Two-helix minibinder against a DUF559 domain-containing protein

The target is a DUF559 domain-containing protein from Pseudonocardiaceae, and the sequence shown may be one domain of it.

Target sequence: MSPRRRPGPGCAEIALACPERVVAVARLEALGVPRTTISYRCRPGGPWTRMGSGVVRLDNGPQTREDRCLAGLVHAGPGAIVTGADALVRQGVRAAPVPSGPVHLLVPADRRRIGAGLVVAERTHRLPPAVGRVPLAPIARAAIDLARRTRDRNLVRTVFAGVVQQRHCRADDLVHELVDGSNRGSALPREVLREILGGVRSVAEATAARLVARSGLPAPVLNVRLERVDGTFLAIPDFWFDDVGLAWQIDSVEFHLAPADYERTVRRRSALVAAGAVVVQTLPSDLRRRPAAVLDELSRAHEQAALLPRPPIVVAP

Starting binder sequence: MTAKNYQILLAILLKQYSKATQKAAKGDSVGKAQAKKLLRKIDEVYEELVEAEEREEEEDDDDDD

In silico complex, binder last:
């Protein structure tokens, strides 16, 4: 070793080399900054700030929430993604709570355990794609991740309703994340999502009922259990025109929490058709977008059903 | 009352309406009368929901400006 110690790269030189501003200690060492110099520069009143074990911020100004996100990402290592409240706020979700405490991160499933304090790291086999200086989970994922880590039902309601009402995502995006994600902490988000989906279904059913009431068609029976003449179960259609044996179904993927729900819908339609019912399916959006066309289709189907022998289908006792 | 609260009320009314239509289909005159009353109430609450959604959407758009 030279008897004369080199002073190492200065703060200005390091700032040019590290435009990201929040760096690992190991990176500073690789750039030639001695450990004693790092400690000196991070002292009270020094130009740098220690952000936790092994992480340095290359300035001494007031700490921002972004600085904490960056420090968390450096701490967690490559592939980490910000989720939860930080991800929602940074993507403009006004319904999101003000982020506080540790930054919530998603990390690859094979990542070794990461120490608590600076971050809450969640290992996952379903790491979403994310890019940029502060990689962010998609809004639906971030909303579900936030909801799984709280017991505050009103917070979950506000966030889920807010992201759907403000068109940040669709209700079925939340369904997909809930179904495909971790079961840990999922009871509360599932309950709240059922409320929201029940509301969407109820609005669609109300729209349909109001439309039929003004149509001149006979009054339908709603959600009635149908049987074959031998007494075996057949189906429960949304609307049933008992006079002619016509089932009217208001169908959308939004009403289905799982792939099994879709399969049941397909089987229900097939069973009704095989039993001789006329079946009309209508998208909830078409009830609002083109109500006259929906009524015309339903009325024509009712007329056609009236020309056929009524199917051997009965309303259950 | 918020749009969310009107949606919950609609869900309750629709459950009651479904039951009334099922009674009416079995020839129950009380069920038929109940279905008519409930459909009128559903119509009223639906109109309030639409108005609430429009108010809440306008407030959110104004906040973005």
């Amino acid at each position: 070793m030279s008897p004369r110690r080199r002073p190492g790269p200065g703060c200005a030189e390091i700032a040019l080399a590290c435009p990201e501003r929040v760096v690992a200690v190991a990176r500073l060492e690789a750039l030639g900054v001695p450990r004693t110099t790092i400690s000196y520069r991070c002292r009270p009143g020094g130009p740098w700030t220690r952000m936790g074990s092994g992480v340095v911020r290359l300035d001494n100004g007031p700490q921002t929430r972004e600085d904490r996100c960056l420090a968390g990402l450096v701490h967690a290592g490559p592939g980490a993604i910000v989720t939860g409240a930080d991800a929602l706020v940074r993507q403009g979700v006004r319904a999101a709570p003000v982020p506080s405490g540790p930054v919530h991160l998603l990390v690859p499933a094979d990542r070794r355990r990461i120490g608590a304090g600076l971050v809450v790291a969640e290992r996952t086999h379903r790491l979403p794609p994310a890019v940029g200086r502060v990689p962010l989970a998609p809004i639906a994922r971030a909303a579900i991740d936030l909801a799984r880590r709280t017991r505050d039902r009103n917070l979950v309601r506000t966030v889920f309703a807010g992201v759907v009402q403000q068109r940040h995502c669709r209700a079925d995006d939340l369904v997909h994340e809930l179904v495909d994600g971790s079961n840990r902490g999922s009871a509360l988000p599932r309950e709240v999502l059922r409320e929201i989906l029940g509301g969407v279904r109820s609005v669609a059913e109300a729209t349909a009922a109001r439309l039929v009431a003004r149509s001149g068609l006979p009054a339908p029976v709603l959600n009635v259990r149908l049987e074959r003449v031998d007494g075996t179960f057949l189906a429960i259609p949304d609307f049933w025109f008992d006079d002619v044996g016509l089932a009217w179904q208001i169908d959308s993927v939004e009403f289905h929490l799982a792939p099994a729900d879709y399969e049941r819908t397909v089987r229900r339609r097939s069973a009704l058709v095989a039993a001789g019912a006329v079946v009309v399916q209508t998208l909830p959006s078409d009830l609002r977008r083109r109500p006259a066309a929906v009524l015309d289709e339903l009325s024509r189907a009712h007329e056609q059903a009236a020309l056929l022998p009524r199917p051997p289908i009965v309303v259950a006792p | 009352m918020t749009a969310k609260n009107y949606q919950i009320l609609l869900a309750i009314l629709l459950k009651q309406y479904s039951k009334a239509t099922q009674k009416a289909a079995k020839g129950d005159s009380v069920g038929k009368a109940q279905a008519k009353k409930l459909l009128r109430k559903i119509d009223e609450v639906y109109e309030e929901l639409v108005e609430a959604e429009e108010r809440e959407e306008e407030e959110d758009d104004d906040d973005d400006d």

The structures and the outcomes below were all computed; no affinity was measured, so whether any of these designs binds is unknown.

The starting design was a 65-residue minibinder with two helices and an acidic tail. In the model, helix 1 of the binder set L10 and L14 against V203 and A206 of a target helix. Further along, Y17, S18, T21, Q22 and A25 met the target loop V221 to V224, and K26 reached P317. On helix 2, L39 packed on A209 and A213, Y46 packed on T207 and R210 and hydrogen-bonded to T207, and D43 and E47 formed salt bridges with R210. Near the tail, D60 and D64 paired with R94, away from the main contact surface.

Step 1. K26M and Y46D, placed together in the parent sequence (at this point the starting design), were predicted to shift binding unfavorably, and by a wide margin. K26 had packed on P317, and Y46 on T207 and R210. The model could not place the variant confidently, so there are no new contacts to compare. Losing the large aromatic ring of Y46 may have mattered, but this pair cannot separate the two mutations. The parent sequence stayed as it was.

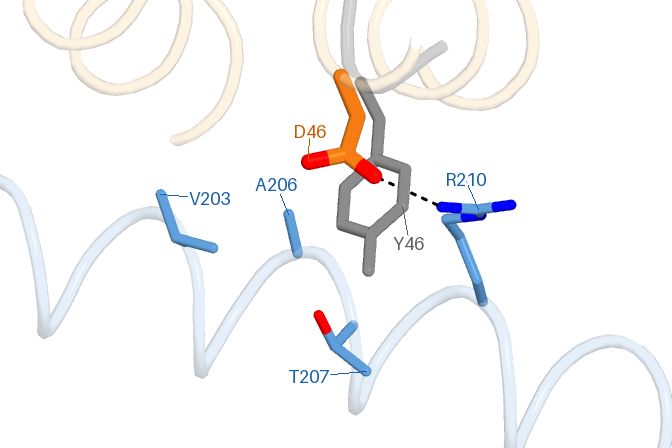
Close-up of Y46D, with the old side chain in gray, the new one in orange and target residues V203, A206, T207 and R210 in blue. These views use one predicted model apiece and draw its polar contacts as dashes; only those that persist from model to model count as bonds in the text.

Step 2. For Q7N, L49V and D63Y together, the model expected binding to fall. Q7 and L49 had sat at the edge of the V203 region with only marginal contacts, and N7 and V49 did no more. In the tail, Y63 lost a faint contact with R94. One possible reason is that the shorter side chains at 7 and 49 filled less space, though the contacts hardly changed. The parent sequence was kept.

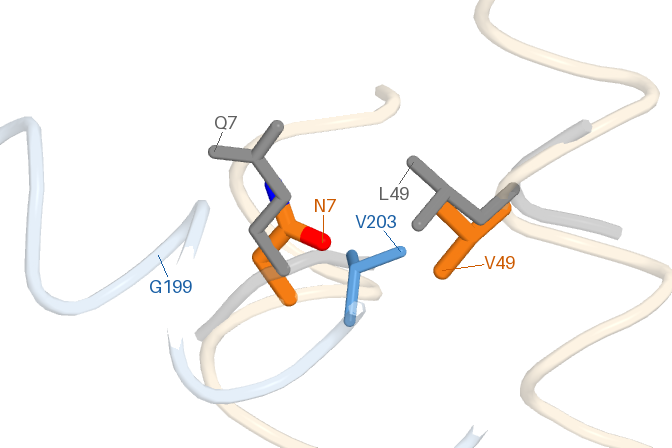
Close-up of Q7N and L49V, with target residues G199 and V203.

Step 3. With L10E, predicted binding to the target was far lower. L10 had packed on V203 and A206, a greasy patch on the target helix. The variant had no confidently modelled pose, so where E10 would go is unknown. The likely reason is that a charged side chain is poorly suited to a nonpolar surface. The mutation was not carried forward.

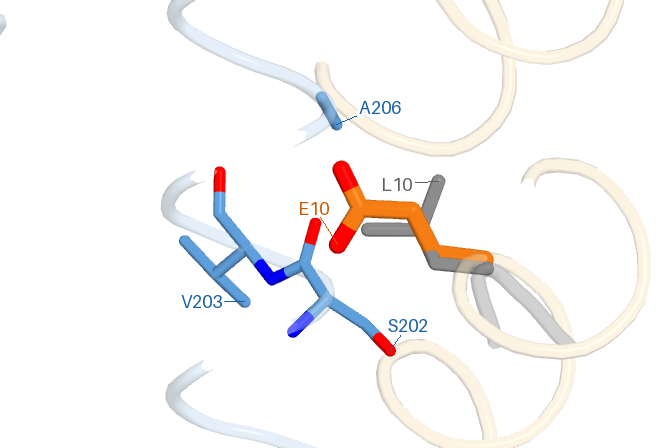
Close-up of L10E, the variant laid onto the earlier design's pose, with target residues S202, V203 and A206.

Step 4. Basically, Q7H combined with D60E pushed predicted binding downward. H7 touched R194, G199 and V203 only lightly, much as Q7 had touched its own neighbors. At the far end, D60 had held R94 through a salt bridge and a backbone hydrogen bond; E60 held nothing steadily, and D64 lost its salt bridge with R94 too. Those losses may have contributed, but the two mutations were not tested apart. The parent sequence was unchanged.

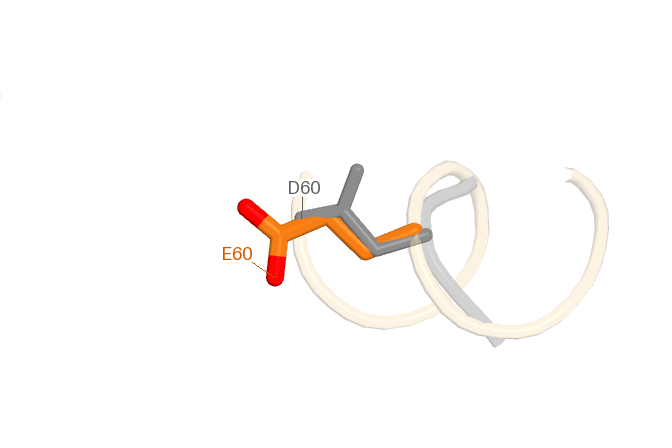
Close-up of D60E, the old binder laid onto the new pose, with no target residue close enough to be drawn.

Step 5. In the L39I variant, the predicted interaction with the target was preserved. Both L39 and I39 packed on A209 and A213 of the target. The two side chains are equally greasy and alike in size, which probably explains the near tie. With no gain, L39 was retained.

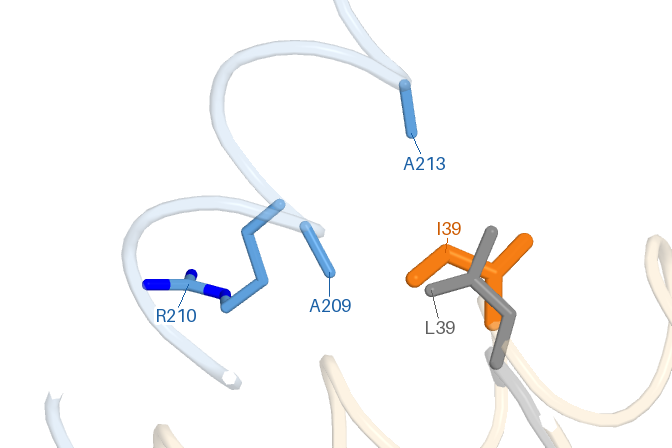
Close-up of L39I, with target residues A209, R210 and A213.

Step 6. With N5D, K26R and L49W, the predicted affinity of the binder for the target rose. W49 now packed on V203, where L49 had made only slight contact, and Q7 packed there as well. R26 kept the contact with P317, and D5 had no steady partner. The larger aromatic surface of W49 is a plausible contributor, but the three mutations arrived together. All three were carried into the new parent sequence.

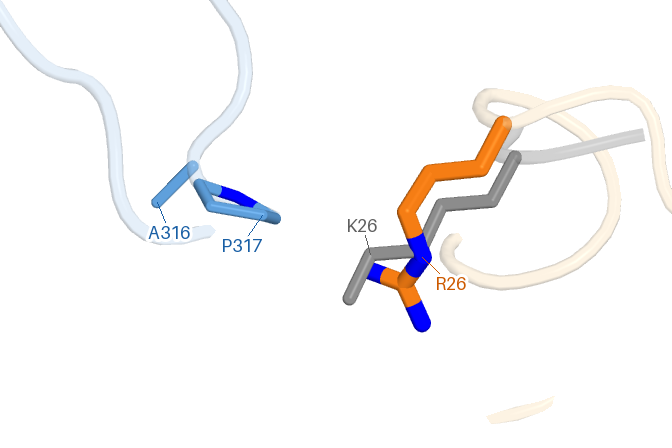
Close-up of K26R, with target residues A316 and P317.

Step 7. Q7E, when placed in the parent sequence, was predicted to shift binding favorably. E7 packed on G199 and V203 just as Q7 had, while I42 gained a contact with A206, and D60 and D64 regained salt bridges with R94. Since the local packing was unchanged, the benefit may come from the negative charge, which suits a neighborhood containing R194. E7 joined the parent sequence.

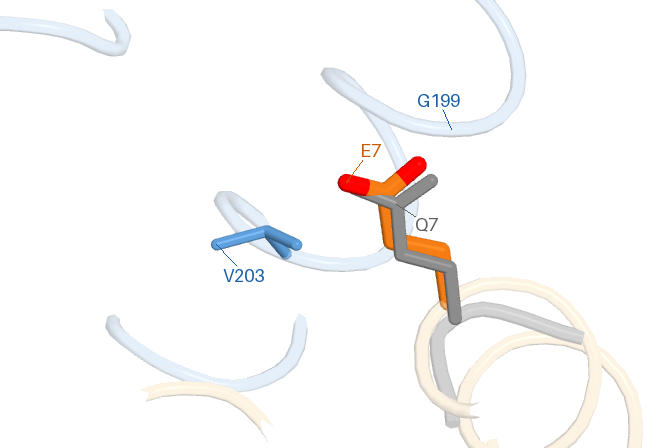
Close-up of Q7E, with target residues G199 and V203.

Step 8. For Y17F, the model expected binding to hold. Y17 and F17 both packed on L222 in the target loop. The hydroxyl of Y17 had no listed hydrogen bond, so removing it probably cost little. The salt bridge between D60 and R94 disappeared without a clear penalty. Y17 stayed.

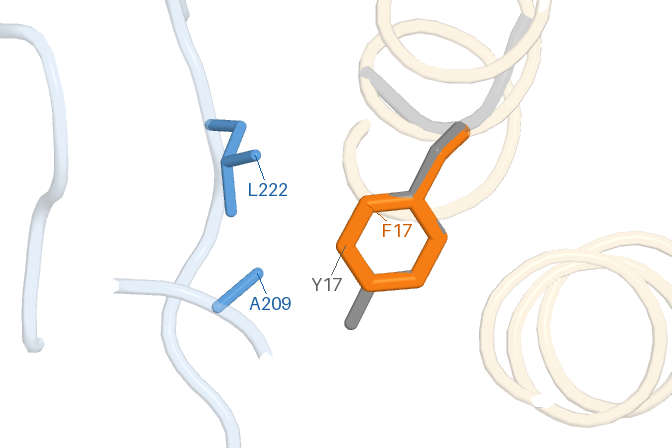
Close-up of Y17F, with target residues A209 and L222.

Step 9. With L14Y, R26K and W49L, predicted binding to the target was lower. Y14 gave up S202 and reached L222 instead, keeping E205 and A206. K26 lost the hydrogen bond R26 had made to the backbone of A316, and L49 touched V203 only lightly, without the packing on R288 that W49 had. Weaker contacts at 26 and 49 may explain part of the drop, but no single mutation can be blamed. None was kept.

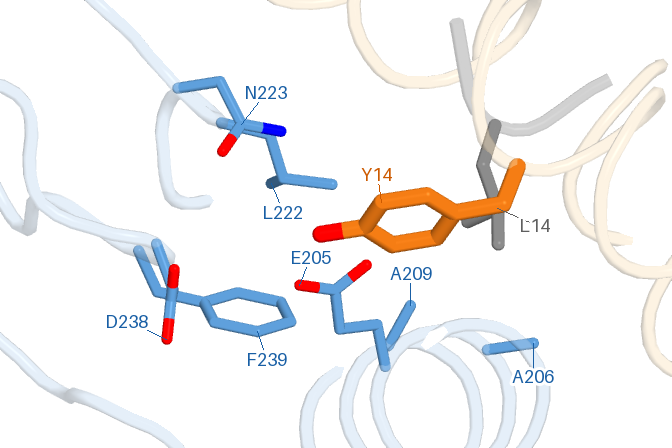
Close-up of L14Y, with target residues E205, A206, A209, L222, N223, D238 and F239.

Step 10. Basically, K4W, E7S and W49M together pushed predicted binding nowhere. W4 packed on A161, Q165 and I196, where K4 had held nothing steadily. S7 lost the packing on G199 and V203, though its backbone hydrogen-bonded to S202. M49 kept V203 but not R288. Gains and losses may simply have offset each other. The parent sequence stood.

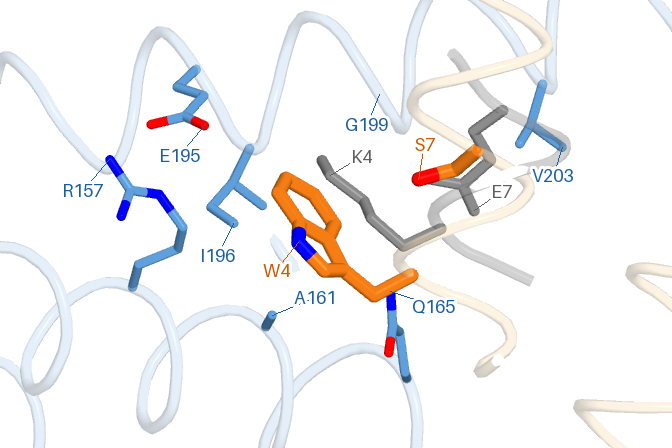
Close-up of K4W and E7S, with target residues R157, A161, Q165, E195, I196, G199 and V203.

Step 11. In the variant with L14Y and Q22N, the predicted interaction with the target was greatly weakened. Y14 again exchanged S202 for L222. N22 kept a hydrogen bond to the backbone of L222 but lost the one to N223 and the packing on V221 and V224. The shorter N22 probably reached less of the loop, though Y14 may share the cost. Both mutations were dropped.

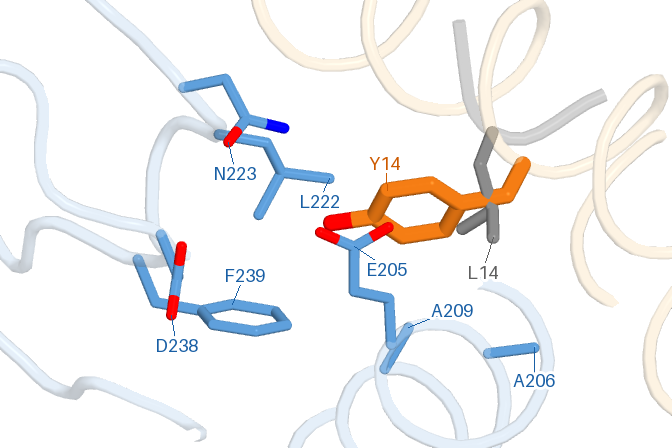
Close-up of L14Y, with target residues E205, A206, A209, L222, N223, D238 and F239.

Step 12. With Y46D alone, the predicted affinity of the binder for the target fell sharply. Y46 had packed on A206, T207 and R210 and hydrogen-bonded to T207; D46 had no confident placement. Aspartate is small and has no ring to cover that surface, and any attraction to R210 evidently did not compensate. Y46 was retained.

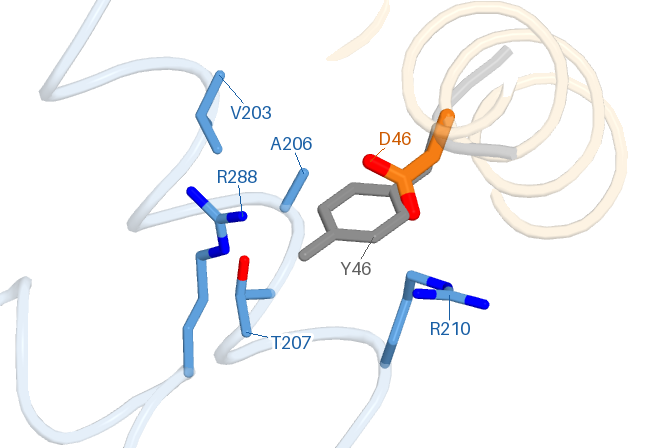
Close-up of Y46D, the variant laid onto the earlier design's pose, with target residues V203, A206, T207, R210 and R288.

Step 13. A11G, Y46L and E56R, placed together in the parent sequence, were predicted to shift binding unfavorably. L46 still packed on A206 and R210 but lost T207 and its hydrogen bond. G11 touched S202 as faintly as A11 had, and R56 lost a slight contact with Q165. Leucine cannot replace the hydroxyl of Y46, a likely but unisolated cause. The parent sequence was unchanged.

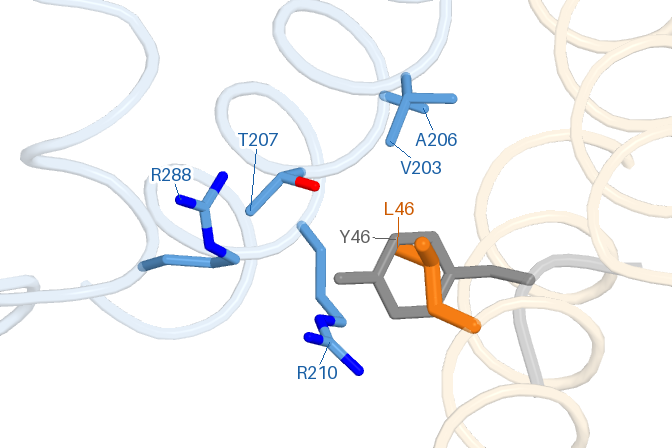
Close-up of Y46L, with target residues V203, A206, T207, R210 and R288.

Step 14. For T2N and I8L, the model expected binding to rise. I8 had no steady partner, whereas L8 packed on V175, L193 and R194; N2 only brushed R190. Nearby, M1 gained V179 and K4 gained R190, while E57 and D60 lost their salt bridges with R167 and R94. The new nonpolar contact of L8 is a reasonable explanation, though T2N came with it. Both mutations were carried forward.

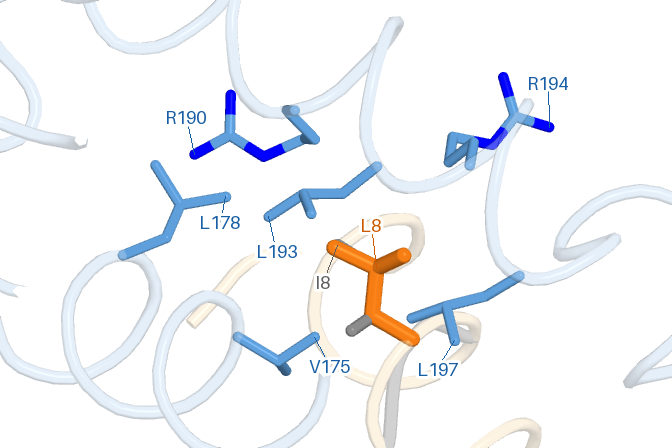
Close-up of I8L, the old binder laid onto the new pose, with target residues V175, L178, R190, L193, R194 and L197.

The sequence from step 14 was the overall best, predicted to bind far better than the start. It carries T2N, N5D, Q7E, I8L, K26R and L49W.

Final binder sequence: MNAKDYELLLAILLKQYSKATQKAARGDSVGKAQAKKLLRKIDEVYEEWVEAEEREEEEDDDDDD

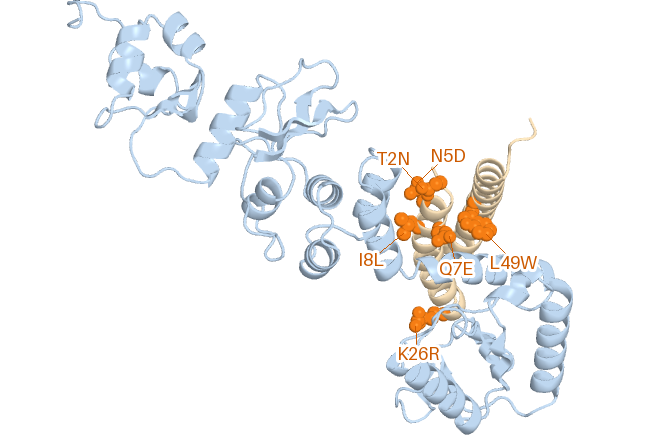
The whole final complex, with the target in pale blue, the binder in pale orange and the side chains that differ from the start as orange spheres.

What the predictions favor for this target is a nonpolar core ringed by acidic and hydrogen-bonding side chains. L10 should stay greasy against A206 and V203, and position 39 accepts leucine or isoleucine. Y46 is best left as tyrosine: aspartate failed badly in the model even alone, and leucine fared worse in company. Position 49 seems to reward a broad side chain on V203, and position 8 a leucine near V175 and L193, though both were tested only alongside other mutations. Glutamate at 7 was favored on its own, and in the final model it pairs with R194, as D5 does with R190. On the loop, position 17 needs an aromatic ring more than a hydroxyl, while Q22 appears worth keeping for its reach. Avoid charge at position 10 and, more tentatively, tyrosine at 14. The tail's grip on R94 looks dispensable, since the final design improved without D60's contacts there.